# A Helical Minibinder on the Tryptophan Face of Immunity Protein 50

The most distinctive residue of this site is a tryptophan, a broad aromatic side chain in a loop with charged neighbors. It belongs to the target, Immunity protein 50 from Streptomyces. A 67-residue helical minibinder was modelled against it and then mutated, each candidate being built on the incumbent, the best design so far. Every structure is a model, and every verdict on binding is a calculation from how a structure prediction model rated the interface; nothing was measured.

Target sequence: MDYVDLDARINGLTGVISPARYLEHLPQLVDDLPCGARAFATDPDHYSFSSKRCTKDLKLRQLSLPSAEEPDAEAHFRHYCWKHDEDLTIRYTDVTDFRIGIPHGPASEGPGTVILDEILPHEDGCSHEVAFRPGALYVVCRDLTATWMETDCPDAQRG

Starting binder sequence: MSAREFFERFFERFFERYYEEYGGSPREFFRKFLERAERRYGRLYAVPSSEEYYELYKRRSARRRAQ

Structure prediction before any mutation:
């Protein structure tokens, strides 16, 4: 990631994860972002950690891969029941680079839990980088569209 | 100190102070915690994850009910 910090030293603390540098630069990036990526990156809830539409803590559940016959990809994120009310689906249009790495982690962490993400302009459109605990997703596409859908919480049953 | 340790300690202090008021509703408790953390520290609380905080919540609430 160019601007999002995943392991910074800030105010005497180590291992700091922060979108602050990205948010400082975002106003300079917006005119170069395609429409859907711009709307998603500039959504005020995106990096507000108390918001129900913050991407932090979503869990990757499904991922459809691009192919020559279907150049689009789609990621479906399950919401975290103690924080969110909605699942997130991101559709990536005309994918030109696609990389996924989600190694099996400790059972308490689970694969695919979002730490933070970063959206940047790219000559092919935009890039979207998602850091997981553990793992990463990196997509270059013409544009992306993020859609939130209210769903019942599968984890709220029997705490 | 790591950010993880710092925010785990912050969560534990918040739990001890406010569990009696909000702890009967885990979702309400967690919402109040995240609002407090964001207001006080901004974006520095990205570690631990919400799942990790919930595990701390479960252990602490079980201990309290056993007393």
């Amino acid at each position: 990631m160019d601007y999002v910090d995943l392991d910074a030293r800030i105010n005497g603390l180590t291992g700091v994860i922060s979108p602050a540098r990205y948010l400082e630069h975002l106003p300079q990036l917006v005119d170069d972002l395609p429409c859907g990526a711009r709307a998603f990156a500039t959504d005020p809830d995106h990096y507000s950690f108390s918001s129900k539409r913050c991407t932090k803590d979503l869990k990757l559940r499904q991922l459809s891969l691009p192919s020559a016959e279907e150049p689009d990809a789609e990621a479906h994120f399950r919401h975290y029941c103690w924080k969110h009310d909605e699942d997130l689906t991101i559709r990536y249009t005309d994918v030109t680079d696609f990389r996924i790495g989600i190694p099996h982690g400790p059972a308490s962490e689970g694969p695919g839990t979002v730490i933070l993400d970063e959206i940047l302009p790219h000559e092919d459109g935009c890039s979207h980088e998602v850091a997981f605990r553990p793992g990463a997703l990196y997509v270059v596409c013409r544009d992306l569209t993020a859609t939130w859908m209210e769903t019942d919480c599968p984890d709220a049953q029997r705490g | 100190m790591s950010a993880r340790e710092f925010f785990e300690r912050f969560f534990e202090r918040f739990f001890e102070r406010y569990y009696e008021e909000y702890g009967g509703s885990p979702r309400e408790f967690f919402r109040k915690f995240l609002e407090r953390a964001e207001r006080r520290y901004g974006r520095l609380y990205a570690v631990p994850s919400s799942e990790e905080y919930y595990e701390l919540y479960k252990r602490r609430s079980a201990r309290r009910r056993a007393q």

In the starting model, the target's tryptophan, W82, was covered by binder residues P26, R27 and F30 on helix 2 and Y54 on helix 3. Near the end of helix 2, binder E38 hydrogen-bonded to target S48 and S50 and to the backbone of F49 and S50. The binder loop from R43 to V47 lay along target residues that included I10, V16 and I17, while binder M1, A3 and F6 met the strand around target L13. On helix 3, binder S50 and E51 faced target D57, K59 and Y80. Both chains contain an S50, so the chain is always stated.

## Helix 2 and the loop that follows it

The first candidate carried R43→P in the binder loop after helix 2. It was predicted to be tolerated, with no real change, and the incumbent stayed. R43 had packed against target P19 and L23; P43 made only slight contact with S18 and P19. The arginine's reach across this patch probably contributed little.

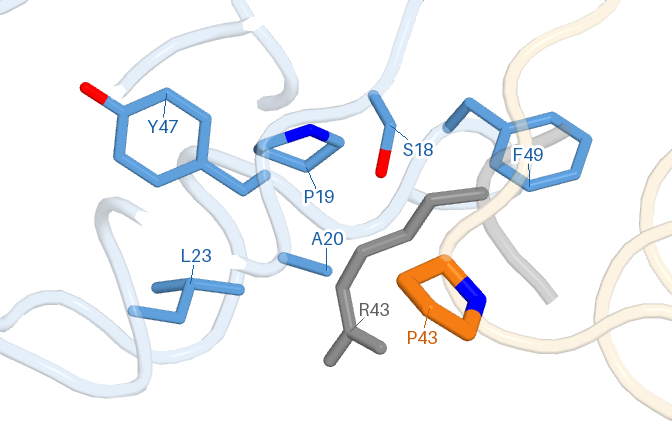
Close-up of R43→P, with the old side chain in gray, the new one in orange and target residues including S18, P19 and L23 in blue. In every panel, a dashed line is a polar contact in that particular model; a bond that most other predictions lack is treated as absent in the text.

E35→D shortened an acidic side chain on helix 2. The calculation put it level with the incumbent, which was kept. E35 had made only marginal contact with target S50, whereas D35 hydrogen-bonded to it. Binder L34 lost its packing on target K83, which may have offset that gain.

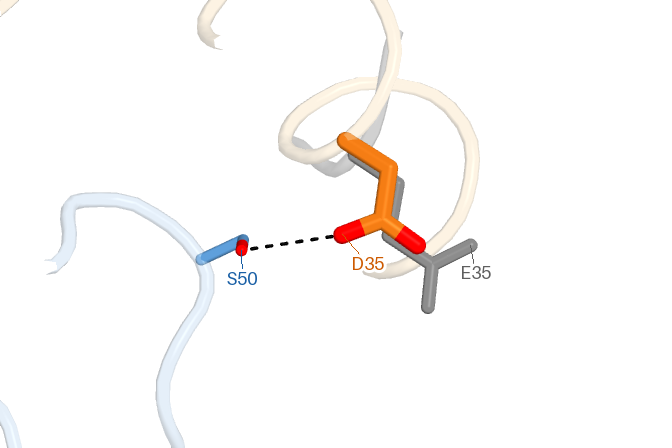
Close-up of E35→D beside target residue S50.

The next candidate paired two helix 2 mutations, R27→F and E38→L. It was predicted to bind worse and was dropped. R27 had formed a salt bridge with target D85, hydrogen bonds to the backbone of C81 and H84, and packing on W82; F27 kept the aromatic contact but none of the polar ones. L38 packed on target S50 without E38's hydrogen bonds. Lost polar contacts probably mattered, but the pose also shifted, and the two effects cannot be separated.

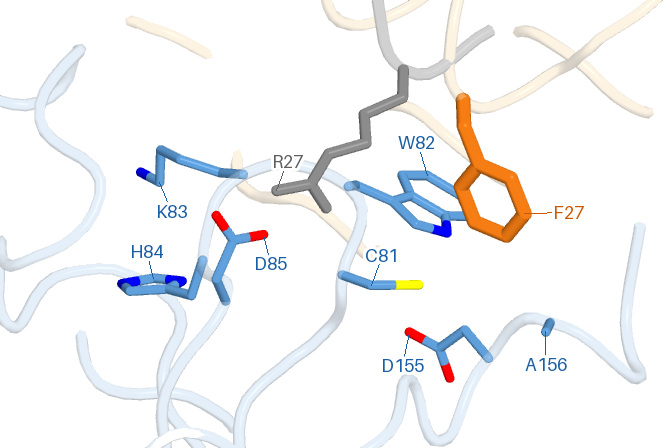
Close-up of R27→F, with target residues including C81, W82 and D85.

E38→R and Y45→H were then tried together, one at the end of helix 2 and the other in the following loop. The pair was predicted to be strongly damaging, and the incumbent stood. E38 had bonded to the target's S48–S50 stretch, and Y45 had packed on F49. The variant's placement was too uncertain for its new contacts to be read, so they offer no explanation.

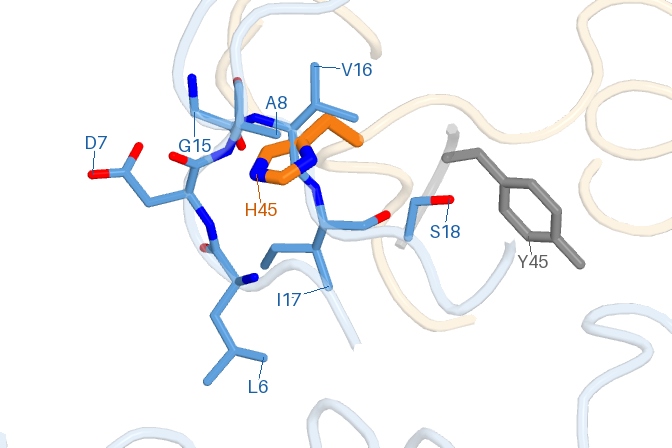
Close-up of Y45→H, the variant laid onto the earlier design's pose, with target residues including V16, I17 and S18.

## From the N-terminus and loop to helix 3

S2→N, near the binder's N-terminus, was combined with L44→I in the loop. The calculation found no meaningful difference, and neither mutation was carried forward. Residue 2 touched target L13 and T14 only lightly in both versions. L44 had packed on target I10 and V16; I44 kept only I10. One branched aliphatic side chain had replaced another, which may be why so little changed.

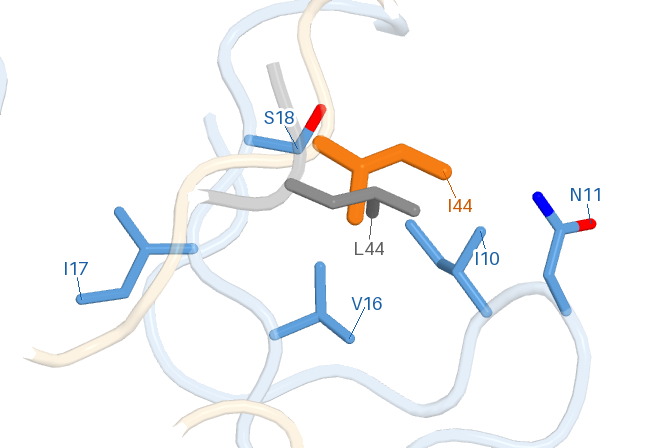
Close-up of L44→I, with target residues including I10, V16 and S18.

On helix 3, Y54→L removed an aromatic ring facing the target's tryptophan. It was predicted to be tolerated, without advantage, and the incumbent remained. Both Y54 and L54 packed on target W82, which suggests that a large nonpolar surface is enough here.

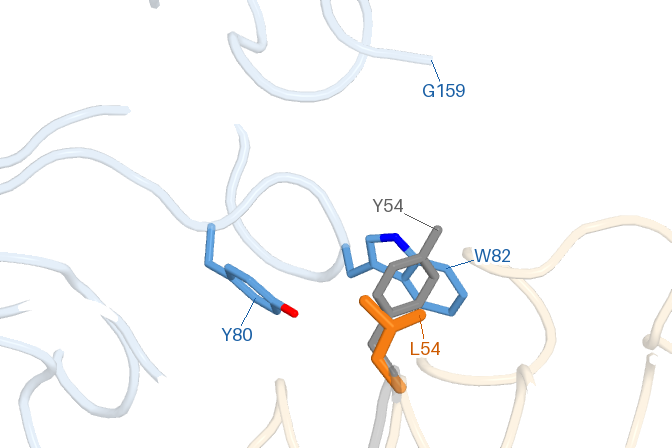
Close-up of Y54→L, with target residues Y80, W82 and G159.

E38→Y, made alone, tested the end of helix 2 without a companion. It was disfavored by the calculation and set aside. Y38 packed on target F49 and S50 but made none of E38's hydrogen bonds to S48, S50 and the nearby backbone. The ring's added surface apparently did not replace the carboxylate's polar contacts.

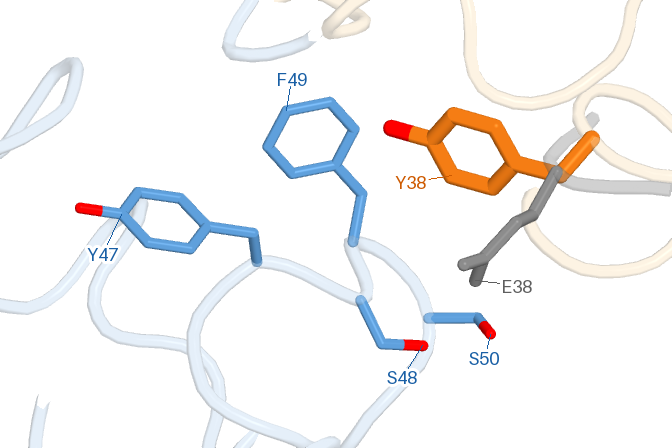
Close-up of E38→Y, with target residues Y47, S48, F49 and S50.

E51→S, on helix 3, exchanged an acid for a small polar residue. It was expected neither to help nor to hurt, and the incumbent was retained. E51 had formed a salt bridge with target K59 and packed on Y80; S51 kept only the packing. That salt bridge seems to have been worth little overall.

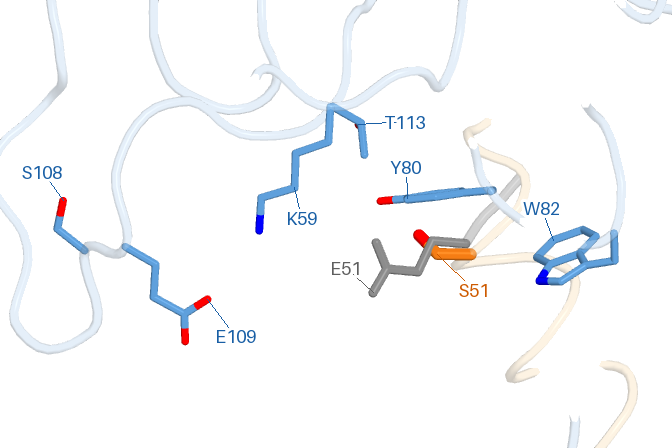
Close-up of E51→S, with target residues including K59, Y80 and E109.

## The N-terminal strand contact and the polar stretch

A3→T on helix 1 was joined with L34→N on helix 2. The pair was predicted to bind worse and was not kept. A3 had made a backbone-to-backbone hydrogen bond with target T14 and packed on V16; T3 instead packed on L13 and reached T14's backbone with its side chain. Binder M1 lost its contacts with L13 and T14, and N34 lost L34's packing on K83. Disturbance of the N-terminal contacts is a plausible cause, but L34→N may share the blame.

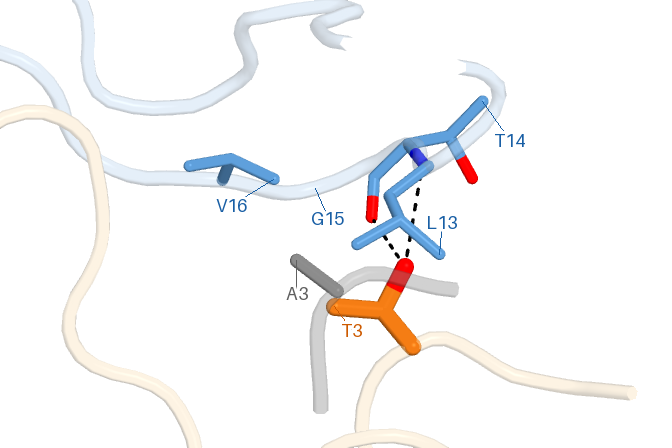
Close-up of A3→T, with target residues L13, T14, G15 and V16.

Y45→L placed an aliphatic side chain in the loop. It came out about equal to the incumbent, which was unchanged. Y45 had packed on target F49; L45 kept that contact, added K56 and gained a backbone-to-backbone hydrogen bond with I17. Retained nonpolar contact probably explains the tolerance.

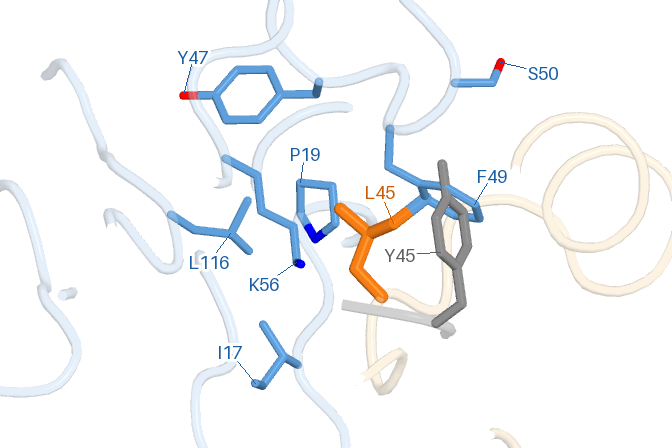
Close-up of Y45→L, with target residues including I17, F49 and K56.

E38→F was combined with A46→S, a loop mutation. The double mutant was inferior by the score and was rejected. F38 packed on target F49 and S50 without E38's hydrogen bonds, while S46 kept A46's contact with K56 but lost I17. A bare aromatic ring could not satisfy the polar groups E38 had bonded, a likely part of the loss, though A46→S was not tested alone.

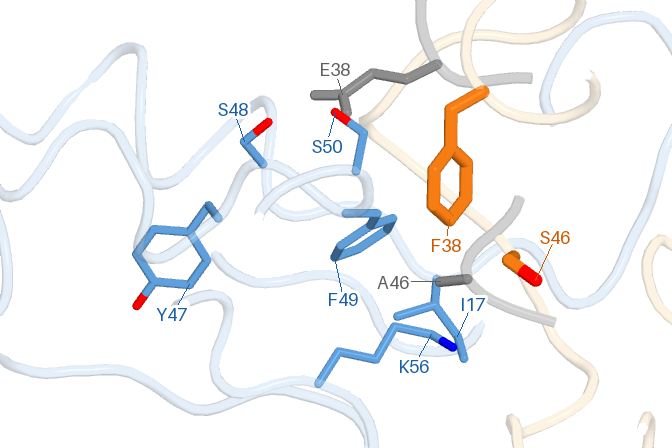
Close-up of E38→F and A46→S, with target residues including I17, F49, S50 and K56.

R27→Y gave helix 2 an aromatic residue bearing a hydroxyl. It was predicted to be tolerated, with no clear gain, and was not adopted. Y27 gave up R27's salt bridge with target D85 and its backbone bonds to C81 and H84, but hydrogen-bonded to K52 and D85 and still packed on W82. Combining aromatic and polar contact probably kept it competitive.

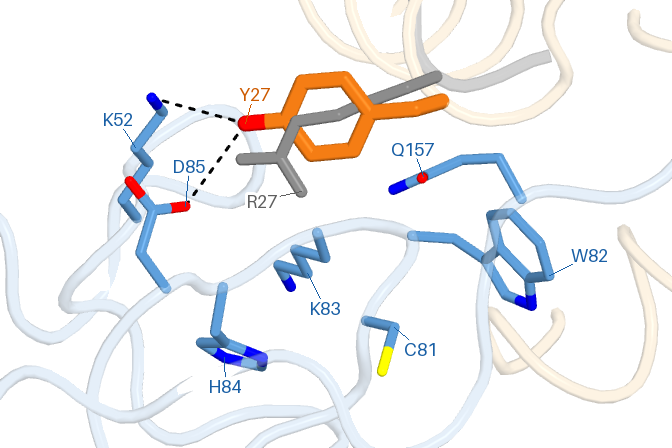
Close-up of R27→Y, with target residues including K52, W82 and D85.

E38→R returned, now with E52→H on helix 3. The pair was expected to hurt binding, and the incumbent held. R38 kept a hydrogen bond to target S50 but lost E38's other bonds along the stretch. E52 had sat near the like-charged target E109, and H52 made no steady contact. Any relief there evidently did not compensate for the pair's other effects.

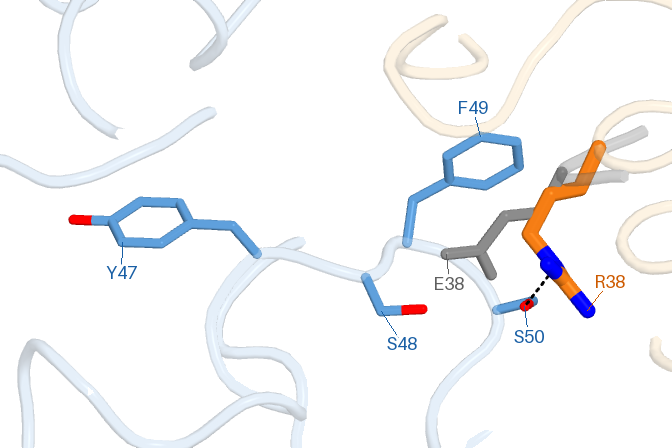
Close-up of E38→R, with target residues Y47, S48, F49 and S50.

## Helix 3 beside the aspartate, and the loop again

S50→A removed a hydroxyl from the binder's helix 3. It was predicted to bind better and became the new incumbent. The binder's S50 had hydrogen-bonded to target D57 through its side chain and to D57 and Y80 through its backbone. A50 kept the backbone bond to D57 and the packing on both residues. The hydroxyl's bond may not have repaid the cost of stripping water from it.

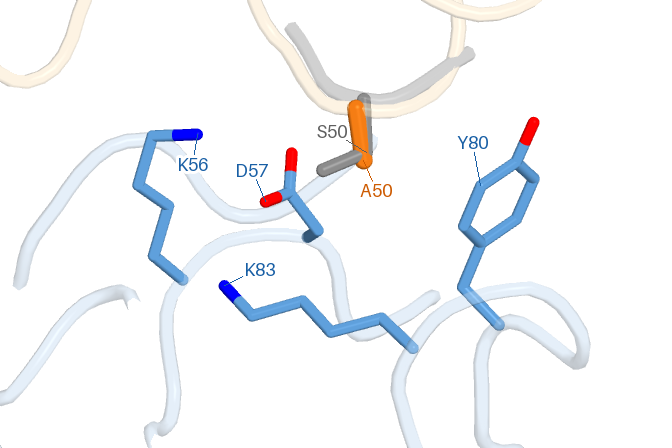
Close-up of S50→A, with target residues K56, D57, Y80 and K83.

On this new background, R36→E on helix 2 was combined with L44→R in the loop. The pair was predicted to be advantageous, and both mutations were carried forward. Residue 36 had no steady target contact before or after, and residue 44 kept the same backbone hydrogen bond to target S18. Binder R4 no longer sat close to the like-charged target R133, but the contacts do not clearly explain the gain or show which mutation produced it.

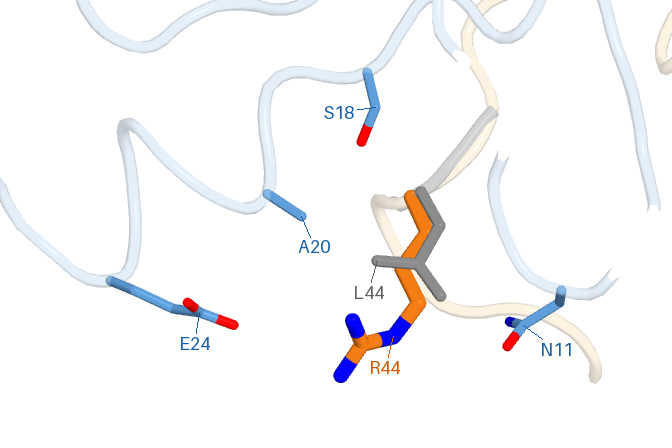
Close-up of L44→R, with target residues N11, S18, A20 and E24.

## Helix 1, the polar stretch and the loop

F6→Q replaced an aromatic residue on helix 1 with a polar one. It was predicted to be strongly damaging, and the incumbent stayed. Both side chains packed on target L13, but binder A3 lost its contact with L13 and A46 lost L116. A polar amide is probably a poorer partner than an aromatic ring for a leucine.

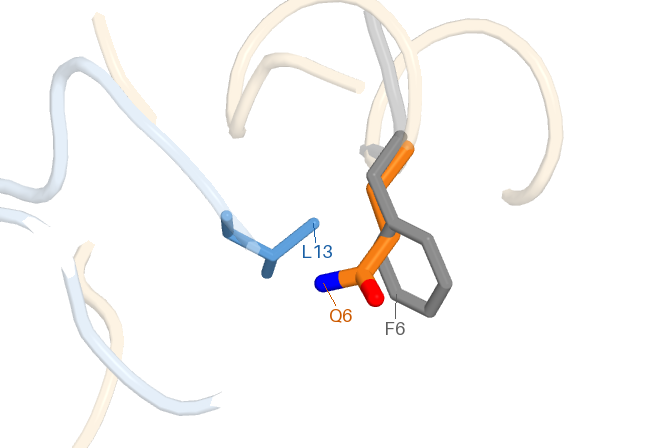
Close-up of F6→Q, with target residue L13.

E38→Q and Y45→H were tested together. The calculation disfavored them heavily, and neither was kept. Q38 barely met target S50, losing E38's bonds to the serine stretch. In the incumbent, Y45 hydrogen-bonded to N11 and packed on V16; H45 packed on I10 and V16 without that bond. Lost polar contacts fit the result, but the shares of the two mutations remain unknown.

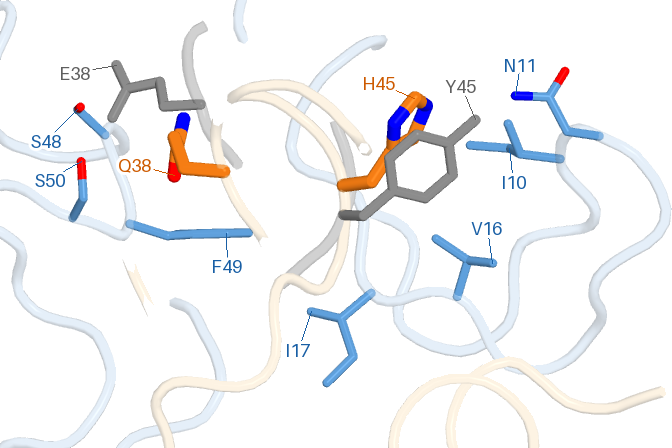
Close-up of Y45→H and E38→Q, with target residues including N11, V16, S48 and S50.

E38→Q then appeared with S2→A. This candidate was again far inferior to the incumbent, which remained in place. Q38 kept a hydrogen bond to the backbone of target F49 and packed on S50, but lost the bonds to S48 and S50. A2, like S2, made only faint contact. An amide lacks the carboxylate's charge, which may matter here, although the whole pose also shifted.

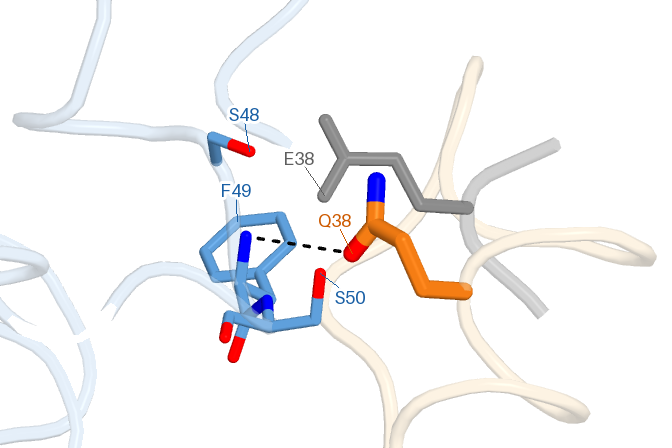
Close-up of E38→Q, with target residues S48, F49 and S50.

Y45→K in the loop was paired with A50→G on helix 3. It was predicted to be severely damaging and was discarded. Y45 had contacted target N11 and V16, and A50 had contacted D57 and Y80. The model could not place the variant confidently, so the cause stays open.

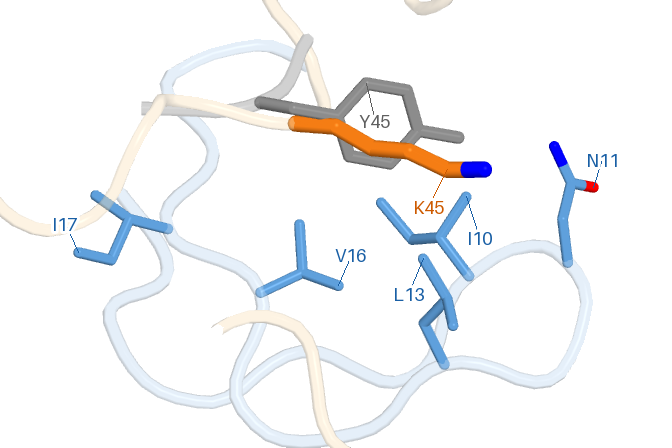
Close-up of Y45→K, with target residues including N11, L13 and V16.

The best design overall was therefore the incumbent carrying S50→A, R36→E and L44→R, predicted to bind far better than the starting design.

Final binder sequence: MSAREFFERFFERFFERYYEEYGGSPREFFRKFLEEAERRYGRRYAVPSAEEYYELYKRRSARRRAQ

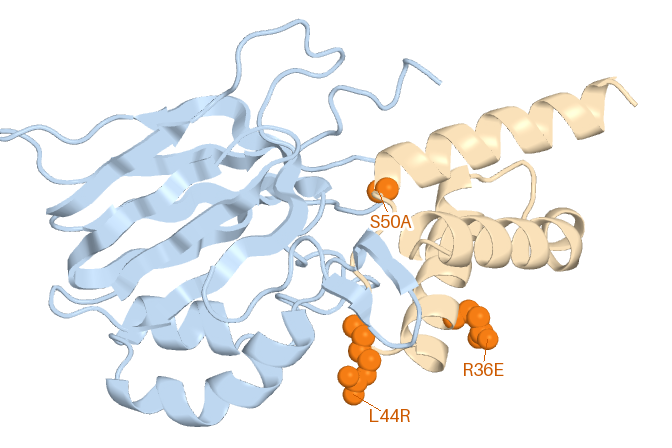
The whole final complex, with the target in pale blue, the binder in pale orange and the side chains that differ from the start as orange spheres.

## What this target wants from a binder

The predictions most consistently favored glutamate at binder position 38, facing target S48–S50. Tyrosine alone was worse, and every combination containing leucine, phenylalanine, arginine or glutamine there also lost ground. None kept the full set of hydrogen bonds, so replacing this acid is best avoided.

The predictions also favored an aromatic residue at binder position 6 against target L13; glutamine was strongly disfavored. Around target W82, nonpolar bulk appeared useful at binder position 54, where tyrosine and leucine were equivalent. At position 27, arginine and tyrosine both served, each combining contact with W82 and polar bonds; phenylalanine fared worse only alongside a change at E38.

At binder position 50, beside target D57 and Y80, small, nonpolar alanine was preferred to serine. Glycine remains unresolved because it came with Y45→K. In the loop, position 45 accepted tyrosine or leucine, while histidine and lysine appeared only in damaging pairs, reason for caution rather than a firm rule. Arginine at position 44 and glutamate at 36 were favored together, with the credit unassigned. Positions 35, 43 and 51 tolerated the changes tried, leaving them freer for redesign.